# Nanobody variants against a Bradyrhizobium cold-shock protein

The target is a cold-shock protein from Bradyrhizobium.

Target sequence: MATGIVKWFNATKGFGFIQPDDGGQDVFVHISAVERASLSGLAEGQKVSYEVQVDQKRGKSSAENLRV

Starting nanobody, numbered sequentially along the chain: QVQLVETGGGLVQAGGSLRLSCAASGRSLSDFIMAWFRQAPGTEREFVALILDDGDAYYADSVKGRFVISRDNDKNMAYLQMNSLKSEDTAIYYCGAISYDNAYGVLNYRSYDYWGQGTQVTVSS

A model of the two together, with the target as the first chain:
Amino acid sequence: MATGIVKWFNATKGFGFIQPDDGGQDVFVHISAVERASLSGLAEGQKVSYEVQVDQKRGKSSAENLRV
Amino acid sequence: QVQLVETGGGLVQAGGSLRLSCAASGRSLSDFIMAWFRQAPGTEREFVALILDDGDAYYADSVKGRFVISRDNDKNMAYLQMNSLKSEDTAIYYCGAISYDNAYGVLNYRSYDYWGQGTQVTVSS
């Protein structure tokens, strides 16, 4: 479980970025993860908890299991 | 297929400004997220800024407030206005294009579909 702050989110295009509290690389978040968490959206500056899911086959990582 | 060509690099004194241009051919830039990355000697290519087809833009912290990314869909061009340049901004600047299907990789230079040849920016102190 990681924590961070929403740095940018574009709801029309369906993605954004979370700045990790520990100072690592910004984490991609797709709107589908926001919807799965029963959230209406993310706002810049909003604190979130999340898990990083890595798709090793595609070399991708994204935030999942969001909690606000 | 998309061809990207960067222009506008050069030598500039610290505190100065440059405007980089990225001309695209082959396909409309409206199909892509457009981005600028840069690479200093001995480092990996690092993210600078991106712009969506609707004009929404996202910046690396190191350049936020000093650089402005823009696009002109009619001319099939993307631009990077660089103000208040610092010696740390010295690098080869690359224009890149990535499809929206691959947006999860937008901050990772290895995920981009197309790149230009790069243009050198040198900031003297």

Nothing here is measured: all structures and all effects on binding are a model's predictions.

## The CDR2 and CDR3 loops along the target's aromatic face

The first variant makes two swaps in the nanobody, leucine 52 to serine in CDR2 and tyrosine 100 to tryptophan in CDR3, and it scores below the starting design. Leu52 originally lies against the target's Trp8, Asn10 and Lys13, and Tyr100 also rests on Lys13. The model cannot place the variant reliably, so there are no new contacts to compare, and neither swap can be blamed alone. Both are dropped.

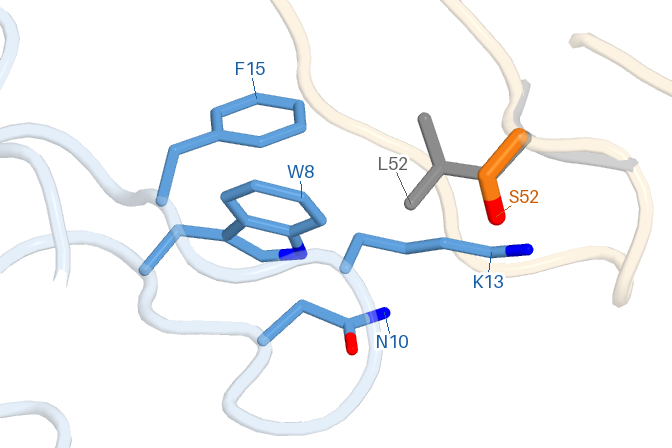
Leucine 52 to serine near the target's Trp8, Asn10, Lys13 and Phe15, with the old side chain gray, the new one orange and target residues blue. The close-ups each come from a single predicted structure, whose polar contacts are dashed; the text follows the consensus of the predictions, so the two can differ.

Swapping tyrosine 104 to tryptophan in CDR3 leaves computed binding about where it started. Either ring sits against the target's Phe28 and Lys60, but only tyrosine also forms a hydrogen bond with Lys60. That bond may be worth little, or the larger ring may make up for it. Tyr104 stays.

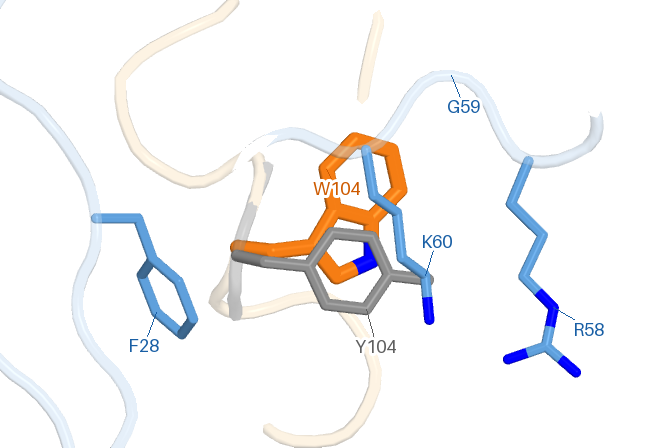
Tyrosine 104 to tryptophan beside the target's Phe28, Arg58, Gly59 and Lys60.

With tyrosine 100 to phenylalanine, the variant scores level with the starting design. Without the hydroxyl, the ring only grazes the target's Lys13, which suggests that close contact between these two residues contributes little. The swap is not kept.

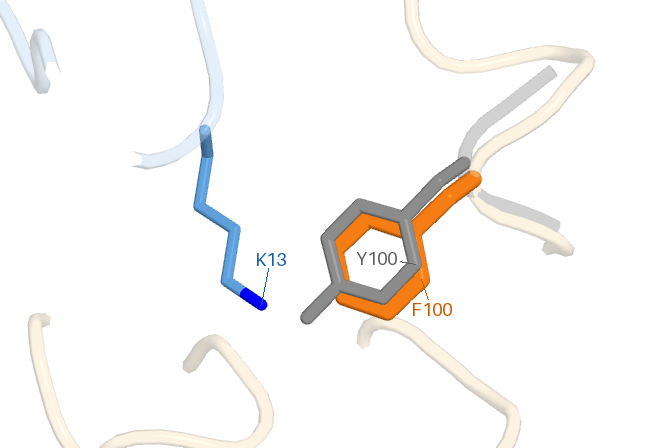
Tyrosine 100 to phenylalanine near the target's Lys13.

Predicted affinity holds steady after swapping tyrosine 104 to methionine. The flexible, nonpolar side chain still meets the target's Phe28 and Lys60, without the hydrogen bond to the lysine. Covering this patch seems to matter more than having a hydroxyl or even a ring. The starting design remains the best so far.

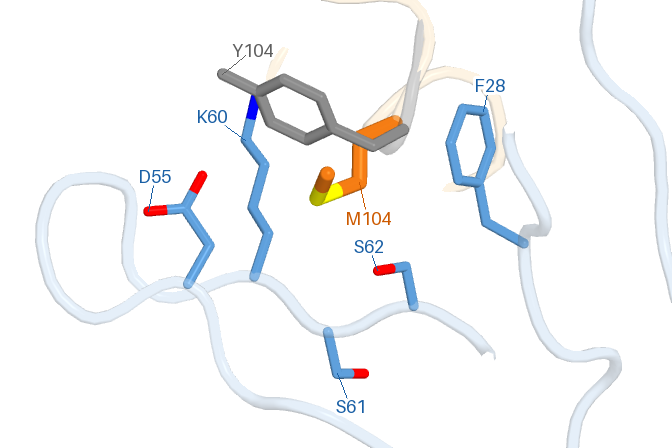
Tyrosine 104 to methionine among the target's Phe28, Asp55, Lys60, Ser61 and Ser62.

The next variant changes valine 106 to alanine in CDR3 and is predicted to bind better than the starting design. Valine presses against the target's Phe17, which alanine hardly reaches, so the local contact does not explain the gain. Elsewhere, the binder's Leu52 picks up a contact with the target's Phe15, so the smaller side chain may let the nanobody settle differently. Ala106 is carried forward.

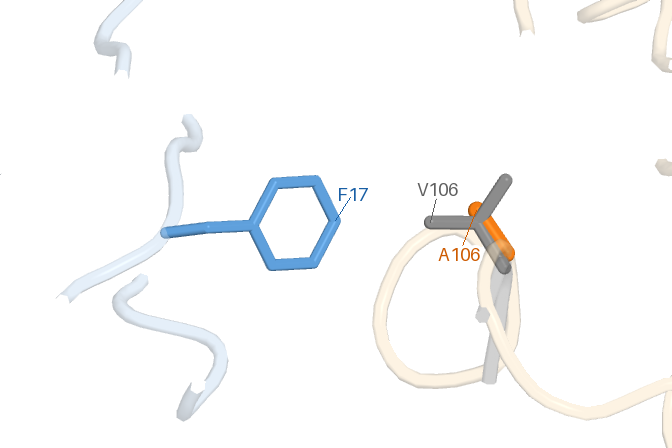
Valine 106 to alanine next to the target's Phe17.

## CDR2 near the target's Lys7 and Trp8

Alanine 57 to methionine scores about the same as the best design so far. Both residues form a hydrogen bond to the target's Trp8 through the backbone, which does not call for a particular side chain, and the longer methionine finds no further contact. Ala57 stays.

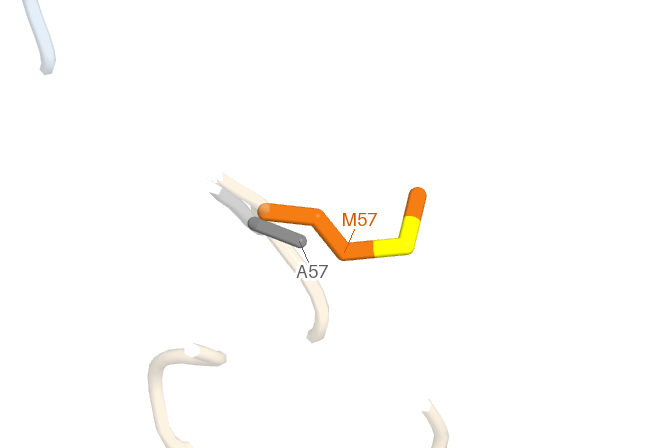
Alanine 57 to methionine, with no target residue close enough to draw.

Swapping tyrosine 59 to phenylalanine makes no real difference to computed binding. Each ring only brushes the target's Lys7, so the hydroxyl appears to have little to do at the interface. Tyr59 is retained.

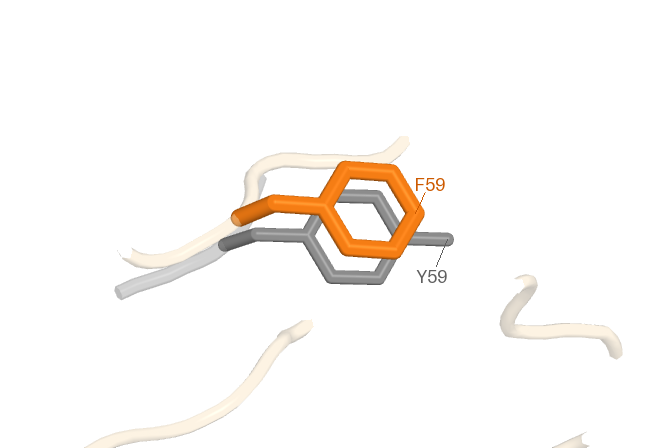
Tyrosine 59 to phenylalanine, with no target residue near enough to show.

When the swap is leucine 52 to isoleucine, predicted affinity is essentially unchanged. Isoleucine is equally large and nonpolar but branches closer to the backbone. It keeps the contacts with the target's Trp8, Asn10 and Lys13 and loses the one with Phe15, so that contact alone is unlikely to explain the earlier gain from Ala106. Leu52 stays.

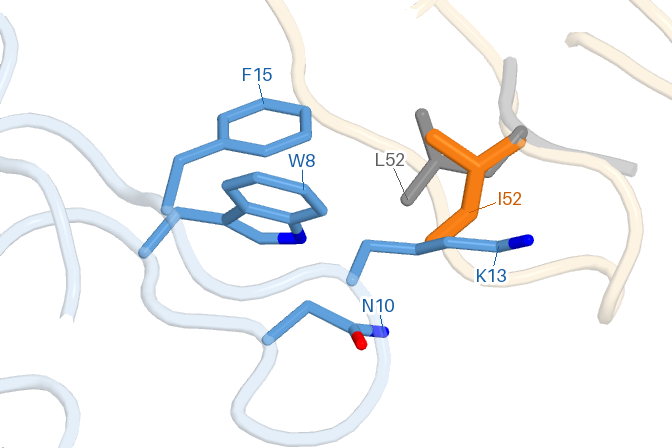
Leucine 52 to isoleucine beside the target's Trp8, Asn10, Lys13 and Phe15.

## Both loops around the target's Trp8 and its neighbours

One variant pairs two CDR3 swaps, tyrosine 104 to tryptophan and leucine 107 to histidine, and it scores above the best design so far. Trp104 keeps tyrosine's contacts with the target's Phe28 and Lys60 and adds Gly59. Where Leu107 meets only the target's Phe17, His107 nestles against Trp8, Phe17 and Asp26, forms hydrogen bonds with Trp8 and Asp26, and makes a backbone hydrogen bond with Gln25.

The surroundings shift too. The binder's Leu50, Tyr58 and Ala106 gain contacts with the target's Trp8, Asn10 and Phe17, respectively. The binder's Leu52 parts from the target's Trp8 and Phe15, and its Asp56 loses a hydrogen bond to Trp8. Histidine's flat, polar ring plausibly suits a site that is both aromatic and acidic, but this variant does not separate the swaps. Both are carried forward.

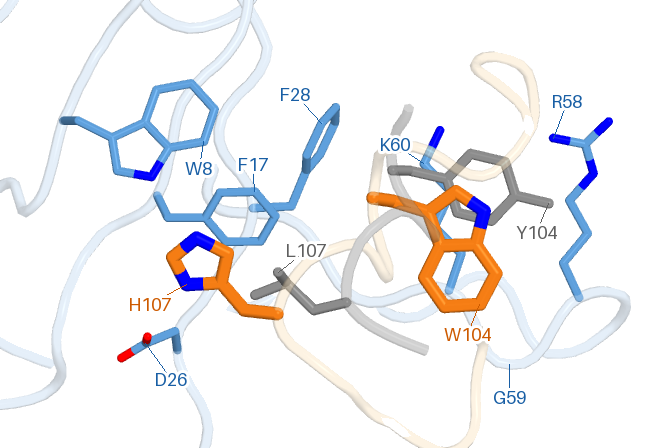
Tyrosine 104 to tryptophan and leucine 107 to histidine, with target residues including Trp8, Phe17, Asp26, Phe28 and Lys60.

Computed binding goes down with leucine 50 to methionine in CDR2. Both side chains lean on the target's Trp8, so the contacts do not account for the loss. Branched leucine may simply fit the ring better than the more flexible methionine. Leu50 stays.

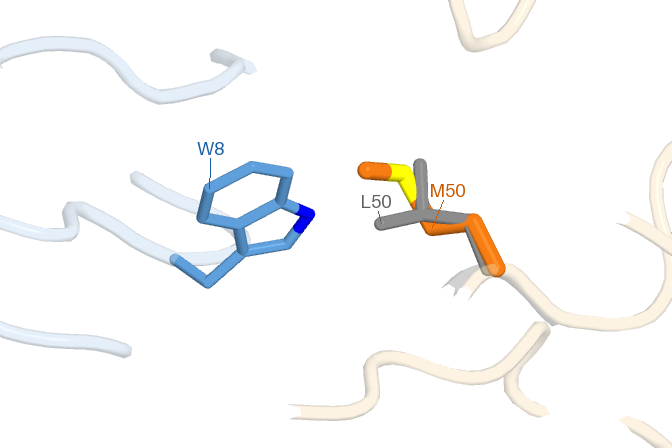
Leucine 50 to methionine next to the target's Trp8.

Combining leucine 52 to glycine with aspartate 54 to tyrosine, both in CDR2, gives a variant that scores far below the best design so far. Before the swaps, Leu52 rests on the target's Lys13 and Asp54 just skims it. Afterwards the model finds no dependable arrangement of the complex. Glycine may loosen the loop, and tyrosine replaces a negative charge near the lysine with bulk, but either explanation is conjecture. Neither swap is kept.

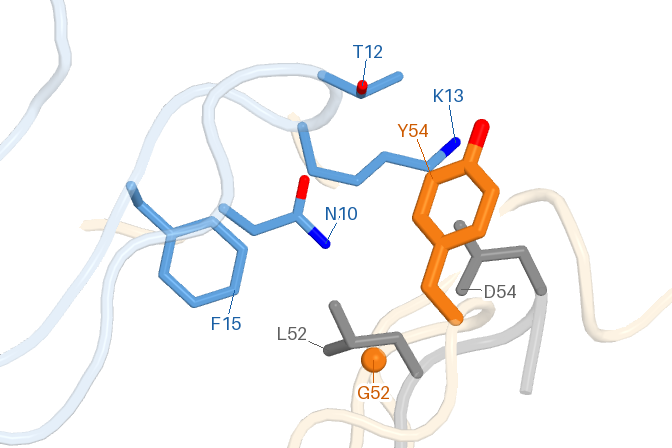
Leucine 52 to glycine and aspartate 54 to tyrosine near the target's Asn10, Thr12, Lys13 and Phe15.

The variant with leucine 50 to threonine is predicted to bind worse. Shorter and more polar, threonine scarcely reaches the target's Trp8, which leucine lies against. Since methionine reaches the ring and still does worse, shape probably matters here as well as reach. Leu50 is retained.

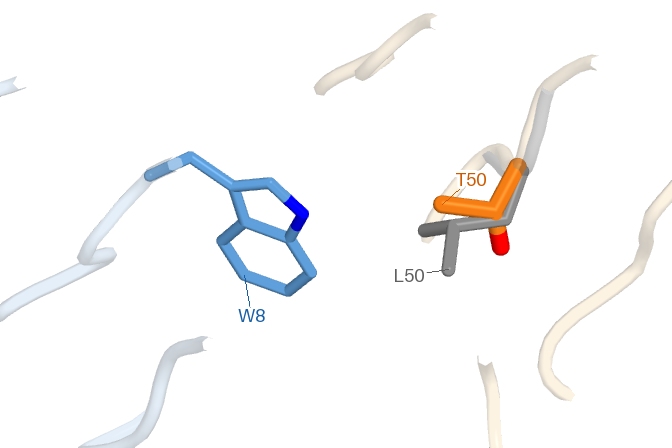
Leucine 50 to threonine beside the target's Trp8.

## CDR3 at the target's Phe15 and Phe17

Predicted affinity rises after swapping alanine 103 to arginine. Both residues contact the target's Phe15, and the binder's Leu52 now regains its own contact with that ring. Arginine's long chain and flat, positively charged tip can lie favorably on an aromatic surface, which may explain the gain, as it makes no new salt bridge or hydrogen bond. Arg103 joins the best design so far.

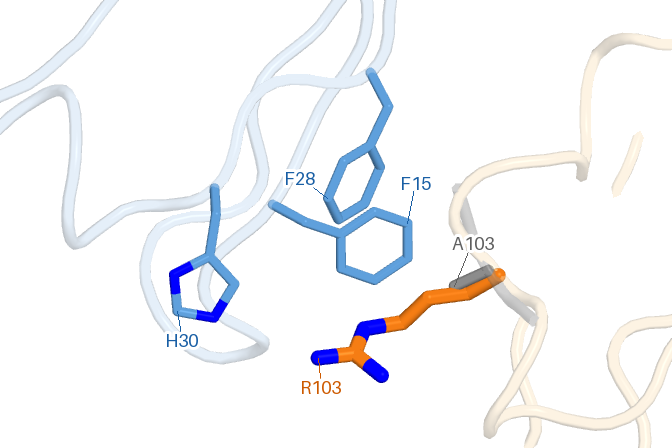
Alanine 103 to arginine near the target's Phe15, Phe28 and His30.

With histidine 107 to threonine, computed binding goes down. Threonine keeps the contact with the target's Phe17 and the backbone hydrogen bond with Gln25, and adds another bond to Gln25, but it no longer engages Trp8 or Asp26. The binder's Leu50, Tyr58 and Ala106 also lose their contacts with the target's Trp8, Asn10 and Phe17, respectively. The binder's Leu52, Asp56 and Ala57 pick up contacts with Trp8, apparently without making up the difference. His107 stays.

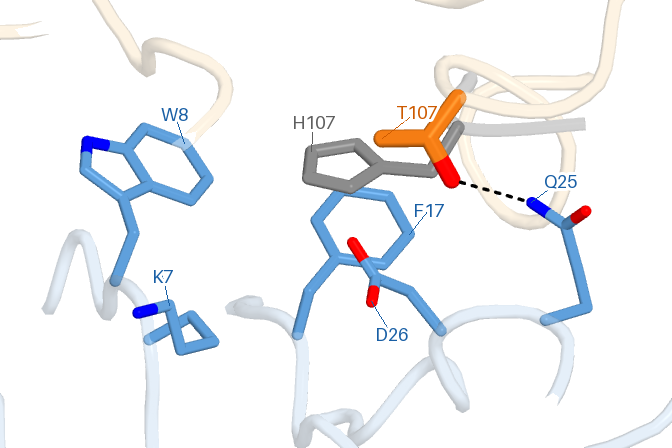
Histidine 107 to threonine among the target's Lys7, Trp8, Phe17, Gln25 and Asp26.

Tyrosine 100 to arginine scores below the best design so far. By this stage Tyr100 rests against the target's Phe15, whereas arginine holds no lasting contact with the target. Given the earlier neutral result for phenylalanine, a ring of that size seems to suit this position. The swap is dropped.

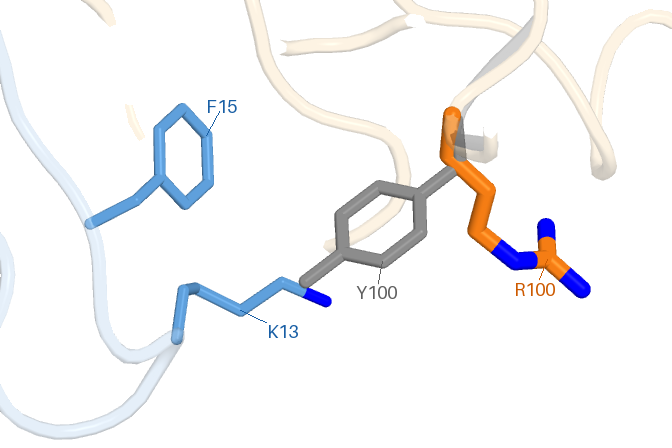
Tyrosine 100 to arginine near the target's Lys13 and Phe15.

Swapping histidine 107 to leucine restores the starting residue, and predicted affinity falls sharply. Leucine touches only the target's Phe17, giving up the interactions with Trp8, Gln25 and Asp26. As with threonine, the supporting contacts from the binder's Leu50, Tyr58 and Ala106 disappear, while its Leu52 and Asp56 return to the target's Trp8. Because Trp104 is still present, this variant isolates a large predicted contribution from His107, which is kept. Threonine's milder loss may reflect the hydrogen bonds it can still form.

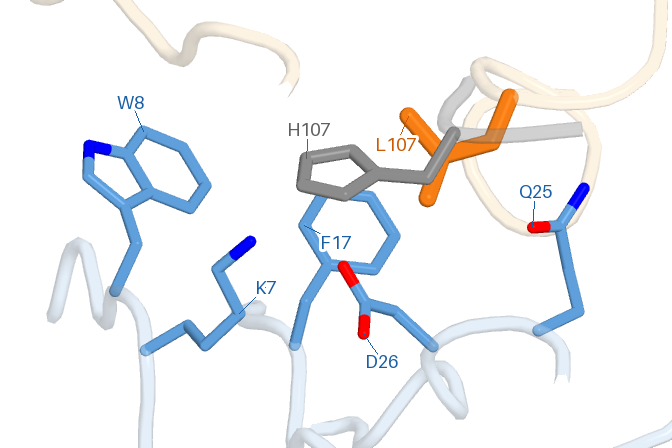
Histidine 107 to leucine among the target's Lys7, Trp8, Phe17, Gln25 and Asp26.

## CDR2 at the target's Asn10

The variant with tyrosine 58 to phenylalanine is predicted to bind far worse than the best design so far. The ring still lies against the target's Trp8, but the hydrogen bond to Asn10 is gone. Only a hydroxyl separates the two side chains, so that bond is the likely reason. Tyr58 stays.

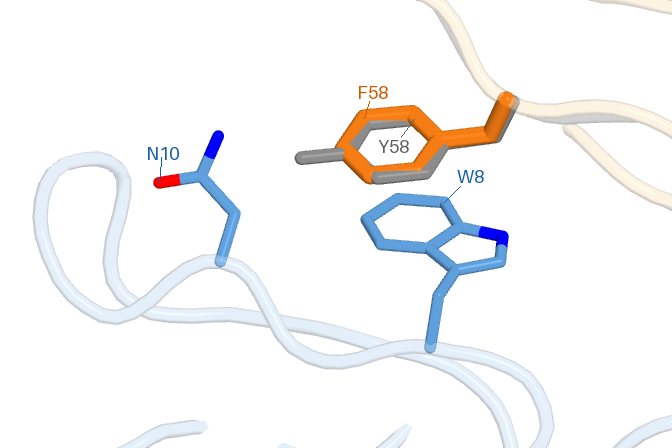
Tyrosine 58 to phenylalanine beside the target's Trp8 and Asn10.

## The whole interface

The best design overall carries alanine 103 to arginine, tyrosine 104 to tryptophan, valine 106 to alanine and leucine 107 to histidine, all in CDR3. It scores far above the starting design, and the model is confident of its interface.

Final sequence: QVQLVETGGGLVQAGGSLRLSCAASGRSLSDFIMAWFRQAPGTEREFVALILDDGDAYYADSVKGRFVISRDNDKNMAYLQMNSLKSEDTAIYYCGAISYDNRWGAHNYRSYDYWGQGTQVTVSS

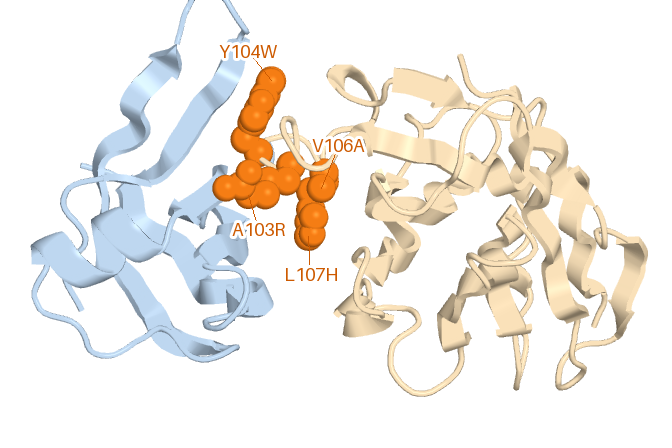
The final complex, with the target pale blue, the binder pale orange and the side chains that differ from the start as orange spheres.

The predictions favor a binder that covers the target's exposed rings, Trp8, Phe15, Phe17 and Phe28, while forming hydrogen bonds with the polar residues beside them. The binder's His107 and Tyr58 do both and have the clearest support: histidine bonds to the target's Trp8 and Asp26, and tyrosine lies on Trp8 while bonding to Asn10.

Around them, the favored binder residues are leucine at 50 against the target's Trp8, a ring such as tyrosine at 100 and arginine at 103 against Phe15, and a small alanine at 106 by Phe17. Position 104 appears to accept various large side chains over the target's Phe28 and Lys60, and the swaps tried at 57 and 59 change little. Position 52 tolerates leucine or isoleucine.

The predictions argue against removing the hydroxyl at 58, and against leucine or threonine at 107, methionine or threonine at 50, and arginine at 100. Shrinking position 52 also looks risky, although it is only tried alongside other swaps.